The target is a YdhG-like domain-containing protein from Staphylococcus.

Target sequence: METLDDFLETIDKEAHREKLKKVLQTILENYPELTMEIKWNQPMLLYKDNGSFILGFSKAKPHFAISPEKYTLDTFADDIKAAGYQMTKMFMKIKWTDEVNYDLIYRIIDFNIKDKKDSTSFWRR

Starting nanobody, numbered sequentially along the chain: QVQLQESGGGLVQPGGSLRLSCAASGSISSLNYIGWYRQPPGKQREWVATINSRGIIRYADSVKGRFAISRDNAKNTVYLQMNDLKPEDTAVYYCNALKDFEVSWGQGTQVTVSS

Co-folded model of the target and the binder:
Amino acid sequence: METLDDFLETIDKEAHREKLKKVLQTILENYPELTMEIKWNQPMLLYKDNGSFILGFSKAKPHFAISPEKYTLDTFADDIKAAGYQMTKMFMKIKWTDEVNYDLIYRIIDFNIKDKKDSTSFWRR
Amino acid sequence: QVQLQESGGGLVQPGGSLRLSCAASGSISSLNYIGWYRQPPGKQREWVATINSRGIIRYADSVKGRFAISRDNAKNTVYLQMNDLKPEDTAVYYCNALKDFEVSWGQGTQVTVSS
């Protein structure tokens, strides 16, 4: 899988493809510090300066999922639940029918950028 | 892919000012964002300032209060007004834009702040 379009084509419904595409555009529009690459068949937002992982995206039939790494997910667990999103150990889940809480997403991104801006590794250790 | 061309770089003394321009090949109002990165000698490229499609402006902490980004949609041009310049502002300054998940870069313009 080489492109965002390749990933989006794995999503059955056009409305779901457009929603996730819009989420990615909205984030990238507000975060020039980030770049998007397809890694391990998933869209990943990386910090441009050092290539560190900031957010990963995946999909399932009822939702798309965002992974900000476990440490950040744990840090924002109460906020994620208050926004109405379910969580696993590694992901927060946003149903295709849910409103997207961009304030929460931006706080998560800001946290990861601050924590990882001087990192020398892709993953948090 | 949007074509971007920077101009206005040069040699300036500390405390001085310089204004960079970035001309875009198409409408800048249709871009997701347009703005500036810089690459100091021997360092990685770092973000400086952007204007997004909604007109929201963001600055890197190192330039806040000294630099001002603006745009002229009629001329498809973005400006970076750089005031109170310091030696650490010495870098190649790149115009940069996002359109439909494609990042575009200009060729860069050199800014040197030295006494």
């Amino acid at each position: 899988m080489e492109t965002l379009d390749d990933f989006l084509e794995t999503i059955d419904k056009e409305a779901h493809r457009e929603k996730l595409k819009k989420v990615l555009q909205t984030i990238l529009e507000n975060y020039p510090e980030l770049t998007m690459e397809i890694k391990w068949n998933q869209p990943m937002l990386l910090y441009k300066d050092n290539g560190s992982f900031i957010l990963g995206f995946s999909k399932a039939k009822p939702h798309f999922a965002i992974s900000p790494e476990k440490y950040t997910l744990d840090t924002f667990a109460d906020d994620i639940k208050a926004a109405g999103y379910q969580m696993t150990k590694m992901f927060m889940k946003i149903k295709w029918t849910d409103e997207v809480n961009y304030d929460l997403i931006y706080r998560i991104i800001d946290f990861n950028i601050k924590d990882k801006k001087d990192s020398t590794s892709f993953w948090r250790r | 892919q949007v074509q971007l061309q920077e101009s206005g770089g040069g040699l300036v003394q500390p405390g001085g000012s310089l204004r960079l321009s970035c001309a875009a090949s198409g409408s800048i109002s249709s871009l997701n964002y347009i703005g500036w990165y810089r690459q100091p000698p021997g360092k990685q490229r770092e973000w400086v300032a952007t204007i997004n499609s909604r007109g929201i402006i963001r600055y890197a902490d190192s330039v806040k209060g000294r630099f001002a980004i603006s745009r002229d949609n009629a001329k498809n041009t973005v400006y970076l007004q750089m005031n109170d310049l310091k030696p650490e502002d010495t870098a190649v300054y790149y115009c940069n834009a996002l359109k439909d998940f494609e990042v575009s870069w200009g060729q860069g313009t050199q800014v040197t702040v030295s006494s």

All structures and binding effects here are computed estimates, untested by experiment.

## Candidate 1: positions 50 and 58

The starting nanobody, our current lead, gets asparagine in place of Thr50 and tyrosine in place of Arg58, both in CDR2. Thr50 rests against target Pro32, while Arg58 hydrogen-bonds to the target's Asn30 backbone and forms a salt bridge with its Glu33.

Predicted binding with this pair worsens sharply. No reliable pose emerges, and the lead stays. Losing the salt bridge is a plausible cause.

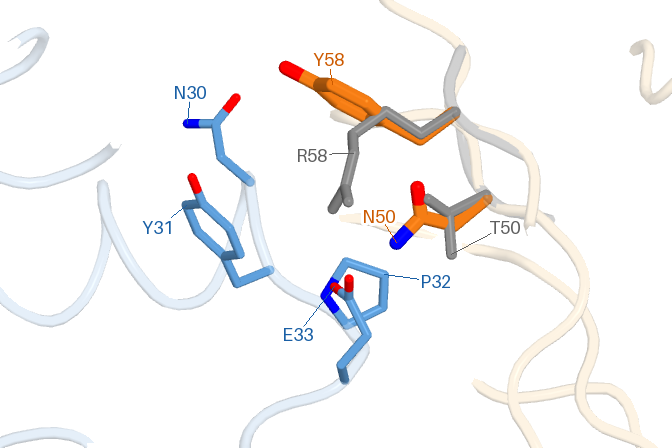
Tyr58 and Asn50 overlaid on the lead's pose near target Asn30, Pro32 and Glu33, with old side chains gray, new ones orange and target residues blue. Throughout, dashed lines are the polar contacts of just the one model drawn; only those that persist from model to model count as bonds in the text.

## Candidate 2: positions 53 and 58

This candidate has asparagine in place of CDR2's Ser53, which hydrogen-bonds to target Glu29, and methionine in place of the salt-bridging Arg58.

Judged against the current lead, the pair confers greatly diminished predicted binding and is dropped. The pose is uncertain, but methionine cannot supply arginine's charge or hydrogen bonds, which may matter here.

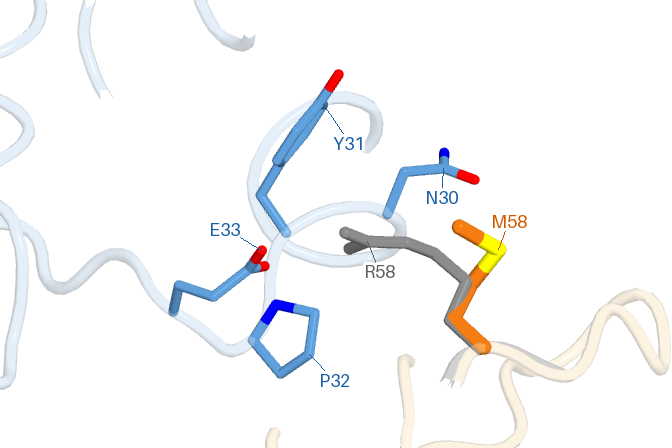
Met58 overlaid on the lead's pose beside target Asn30 and Glu33.

## Candidate 3: positions 50, 52 and 98

Leucine goes in place of Thr50, tyrosine in place of Asn52 and phenylalanine in place of Leu98. Thr50 touches target Pro32, CDR2's Asn52 touches target Glu29 and hydrogen-bonds to Asn30, and CDR3's Leu98 meets target Leu28.

In the prediction, these replacements hurt binding badly, so none is kept. With no dependable pose to inspect, crowding by three larger side chains is only a guess.

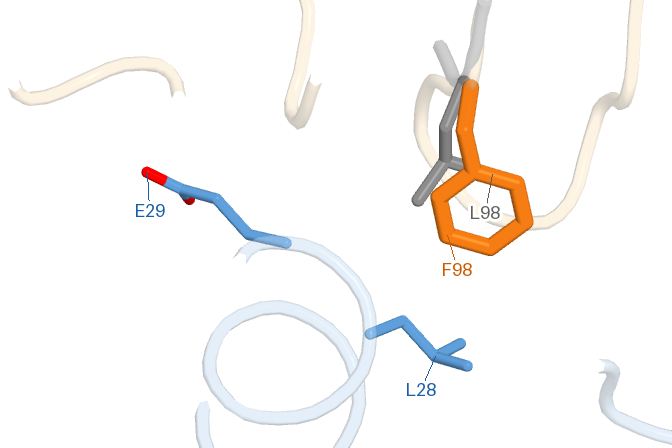
Phe98 overlaid on the lead's pose near target Leu28 and Glu29.

## Candidate 4: positions 52, 98 and 101

The binder again takes tyrosine in place of Asn52 and phenylalanine in place of Leu98, now with tryptophan in place of Phe101. That CDR3 phenylalanine nestles among target Leu4, Lys21, Leu24, Gln25, Leu28 and Met36.

What follows for predicted binding is severe impairment, and the lead stands. The new contacts are uncertain, though this largely hydrophobic patch may lack room for bigger side chains.

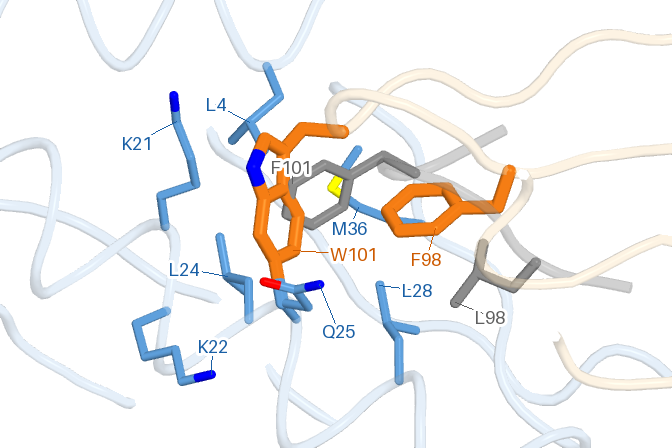
Trp101 and Phe98 with target Leu4, Leu24, Leu28 and Met36.

## Candidate 5: positions 50 and 101

Here arginine sits in place of Thr50, next to target Pro32, and valine in place of Phe101, on the hydrophobic patch.

This variant's modelled binding is far weaker than that of the current lead, which stays. No convincing pose appears. Valine is probably too short to cover the patch, although the long arginine could also be responsible.

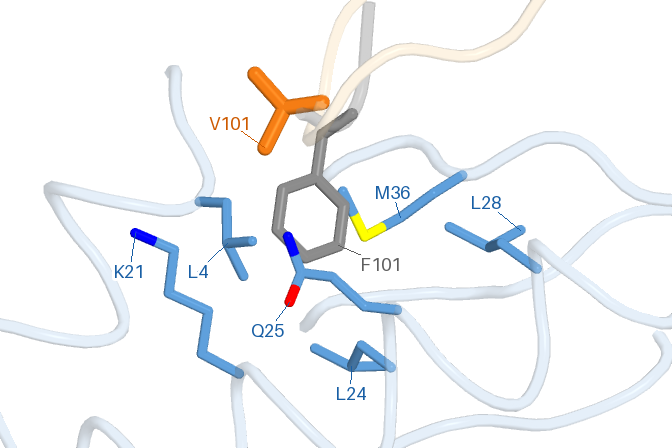
Val101 overlaid on the lead's pose among target Leu4, Leu24, Leu28 and Met36.

## Candidate 6: positions 32 and 53

Tryptophan goes in place of CDR1's Asn32, which leans on target Glu29, and alanine in place of Ser53, which hydrogen-bonds to that same glutamate.

Predicted binding with this pair improves, making it the current lead. Trp32 lies against both Gln25 and Glu29 of the target, while Ala53 makes no lasting contact. The broad ring's coverage of the helix plausibly outweighs the lost hydrogen bond, though neither replacement is tested alone.

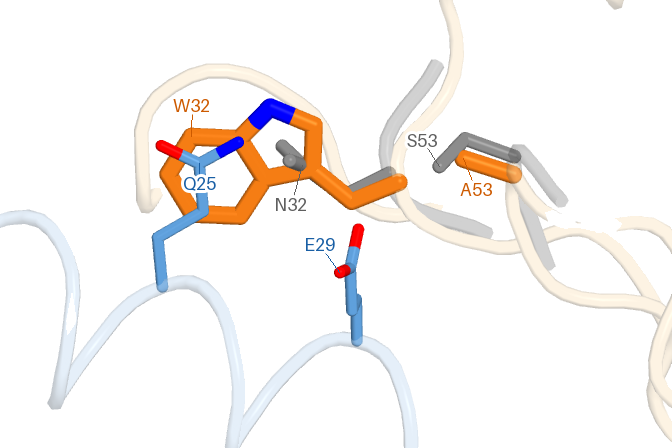
Trp32 and Ala53 with target Gln25 and Glu29.

## Candidate 7: positions 54, 56 and 103

CDR2 receives glutamine in place of Arg54 and serine in place of Ile56, and CDR3 receives lysine in place of Val103. None of the old residues consistently touches the target.

Judged against the current lead, the trio confers improved predicted binding and is carried forward. Lys103 hydrogen-bonds to the target backbone at Pro32 and Leu34, Gln54 grazes target Glu29, and Ser56 has no regular partner. The binder's Tyr33 loses its hydrogen bond to target Lys48. Lysine's reach to backbone carbonyls seems the likeliest benefit, but the other replacements may contribute.

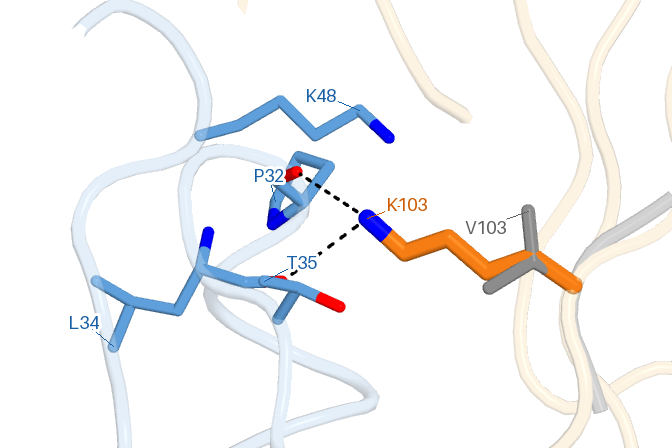
Lys103 with target Pro32, Leu34, Thr35 and Lys48.

## Candidate 8: positions 33, 52 and 102

This candidate has arginine in place of Tyr33, lysine in place of Asn52 and valine in place of Glu102. CDR1's Tyr33 contacts target Glu29 and Pro32, Asn52 hydrogen-bonds to target Asn30, and CDR3's Glu102 has no consistent contact.

In the prediction, these replacements help binding, and this becomes the current lead. Arg33 keeps tyrosine's contacts and adds a hydrogen bond to the target's Leu28 backbone. Lys52 keeps the bond to target Asn30 and lies along Glu29. Packing against target Pro32 shifts from the binder's Thr50 to its framework Tyr37. All three replacements make the binder more positive, which may suit a site containing two glutamates.

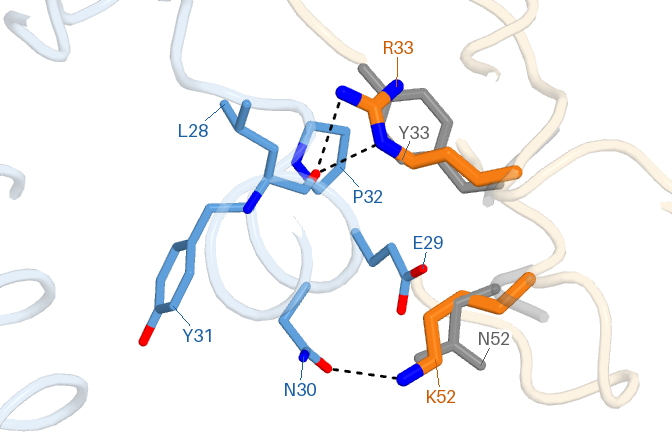
Arg33 and Lys52 with target Leu28, Glu29, Asn30 and Pro32.

## Candidate 9: positions 50 and 52

The binder takes tyrosine in place of Thr50, which now only brushes target Pro32, and threonine in place of Lys52, the partner of target Glu29 and Asn30.

What follows is a large impairment of computed binding, so the lead stays. Tyr50 presses on target Asn30 and Pro32 and hydrogen-bonds to the Asn30 backbone, and the binder's Arg33 gains a bond to the target's Glu29 backbone. However, Thr52 scarcely reaches that glutamate, and the binder's Arg58 loses its salt bridge to target Glu33. The added contacts apparently cannot make up for those lost.

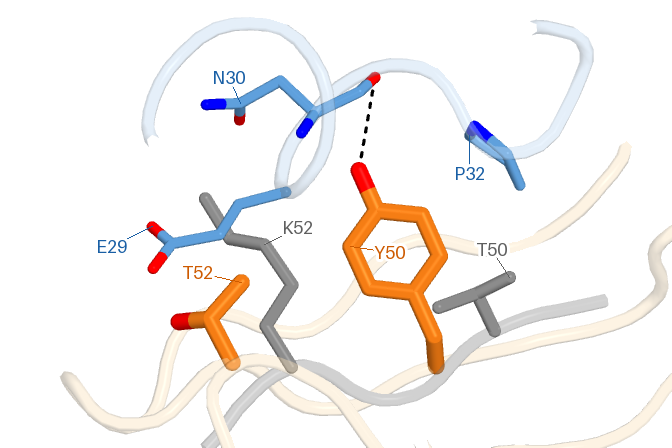
Tyr50 and Thr52 with target Glu29, Asn30 and Pro32.

## Candidate 10: positions 32 and 98

Lysine goes in place of both Trp32, which covers target Gln25 and Glu29, and Leu98, which meets target Leu28.

This variant's predicted binding is much weaker than the current lead's, and it is set aside. It has no trustworthy pose. Positive charge probably makes a poor substitute where nonpolar surface does the packing.

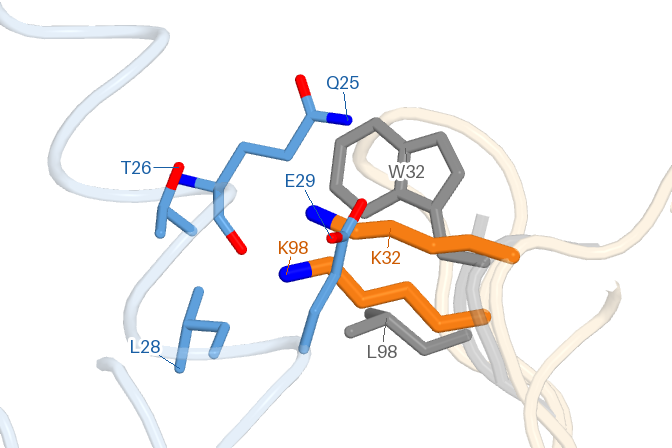
Lys98 and Lys32 overlaid on the lead's pose near target Gln25, Leu28 and Glu29.

## Candidate 11: positions 33, 58 and 103

Here histidine is in place of Arg33, tyrosine in place of Arg58 and valine in place of Lys103. The old residues hydrogen-bond to the target backbone at Leu28, Asn30 and Leu34, respectively.

Expected binding with these replacements worsens greatly, leaving the lead unchanged. The pose is unresolved, perhaps because three long, positive hydrogen-bond donors disappear together.

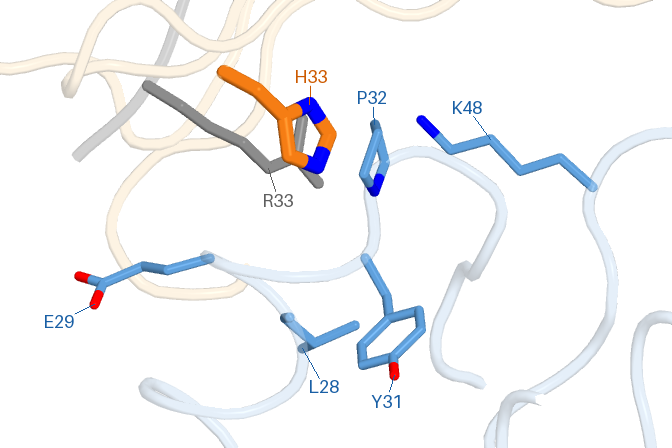
His33 with target Leu28, Glu29 and Pro32.

## Candidate 12: positions 32, 52 and 58

Tyrosine goes in place of Trp32, histidine in place of Lys52 and asparagine in place of Arg58. Between them, the old residues touch target Gln25, Glu29, Asn30 and Glu33.

Judged against the current lead, the set confers greatly diminished modelled binding and is discarded. No clear pose results, but a smaller ring and less positive charge could both contribute.

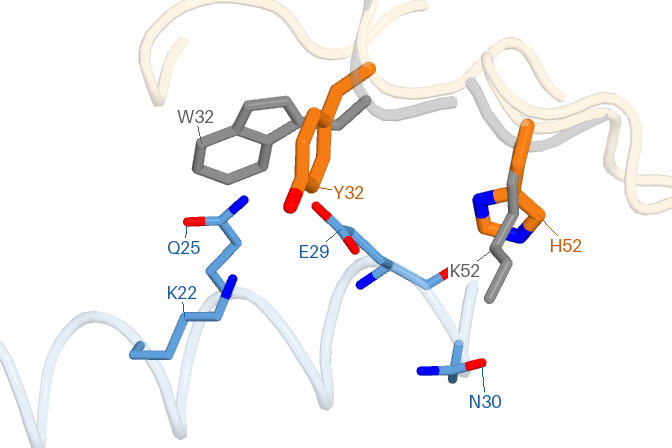
Tyr32 and His52 overlaid on the lead's pose near target Gln25, Glu29 and Asn30.

## Candidate 13: positions 32, 33 and 52

This candidate carries aspartate in place of Trp32, tyrosine in place of Arg33 and serine in place of Lys52. All three old residues lie against target Glu29.

In the prediction, the changes hurt binding severely, and the lead remains. The binder cannot be placed reliably. Adding an acid while removing two bases may leave it repelling that glutamate.

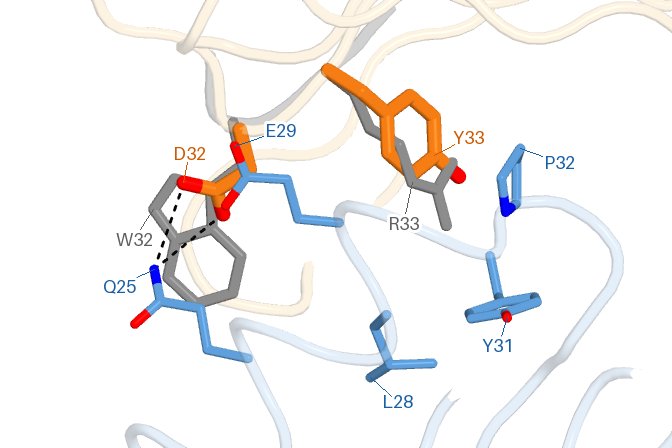
Tyr33 and Asp32 with target Gln25, Glu29 and Pro32.

## Candidate 14: positions 98 and 101

The binder takes isoleucine in place of Leu98 and methionine in place of Phe101, both on the hydrophobic patch around target Leu28.

What follows for predicted binding is major impairment, and neither is kept. The pose is doubtful. Since both replacements are hydrophobic, shape seems to matter as well as greasiness.

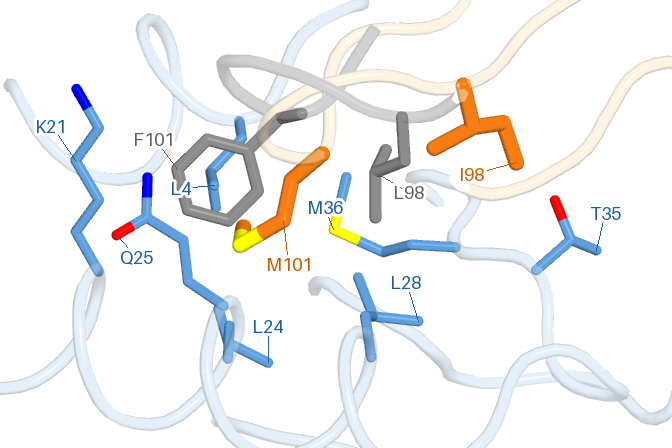
Met101 and Ile98 with target Leu4, Leu24, Leu28 and Met36.

## Candidate 15: positions 50, 52 and 98

Asparagine goes in place of both Thr50 and Lys52, and valine in place of Leu98. Thr50 skims target Pro32, Lys52 engages target Glu29 and Asn30, and Leu98 touches target Leu28.

This variant's computed binding is far weaker than that of the current lead, which is retained. No firm pose shows why, though the shorter side chains at 52 and 98 may fit less snugly.

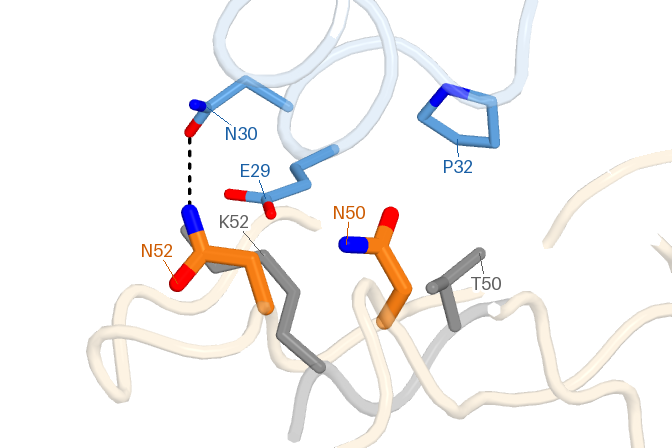
Asn52 and Asn50 with target Glu29, Asn30 and Pro32.

## Candidate 16: positions 32, 33 and 98

Here tyrosine is in place of Trp32, lysine in place of Arg33 and isoleucine in place of Leu98. Together, the old residues contact target Gln25, Leu28, Glu29 and Pro32.

Predicted binding with this set worsens steeply, and the lead stands. No reliable contacts are available to explain it. Each replacement keeps its chemical class, which suggests that exact geometry matters at one or more of these positions.

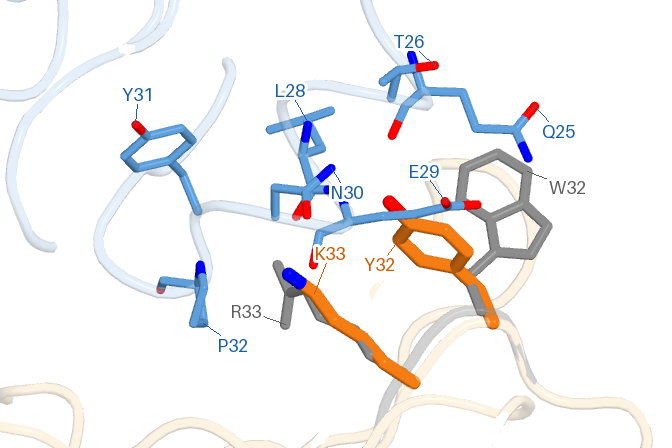
Tyr32 and Lys33 overlaid on the lead's pose near target Gln25, Leu28, Glu29 and Pro32.

## What the predictions favor

The best design is candidate 8, which includes the replacements from candidates 6 and 7. Its interface is modelled with confidence, and its predicted binding is far better than the starting nanobody's.

Final sequence: QVQLQESGGGLVQPGGSLRLSCAASGSISSLWRIGWYRQPPGKQREWVATIKAQGSIRYADSVKGRFAISRDNAKNTVYLQMNDLKPEDTAVYYCNALKDFVKSWGQGTQVTVSS

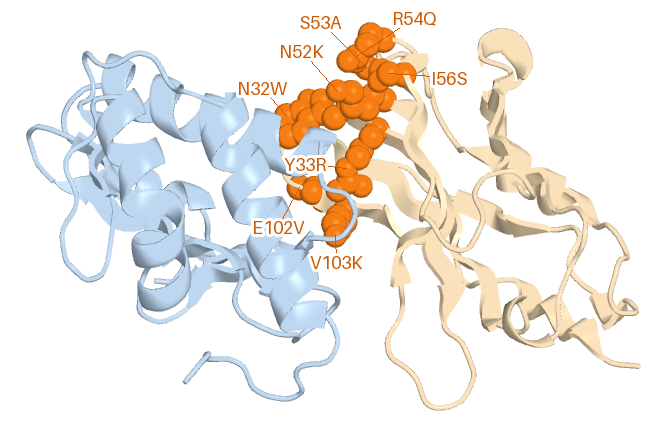
The final complex, with the target pale blue, the binder pale orange and side chains that differ from the start as orange spheres.

On the target's helical surface, the predictions favor closely fitting nonpolar side chains: Phe101 on the hydrophobic patch, Leu98 against target Leu28, and Trp32 across target Gln25 and Glu29. The binder's framework Tyr37 and Trp47 add aromatic contacts with target Pro32.

Around the adjoining loop, they favor long, positive hydrogen-bond donors. The binder's Arg33, Arg58 and Lys103 reach the target backbone, and its Lys52 bonds to target Asn30. Salt bridges join Arg58 to target Glu33 and framework Arg45 to target Asp49.

They argue against giving up Arg58, reshaping Leu98 or Phe101, enlarging Thr50, or trading packing residues for charged ones, even when a swap looks conservative or adds contacts. Because every candidate combines replacements, these preferences are inferences about groups of changes.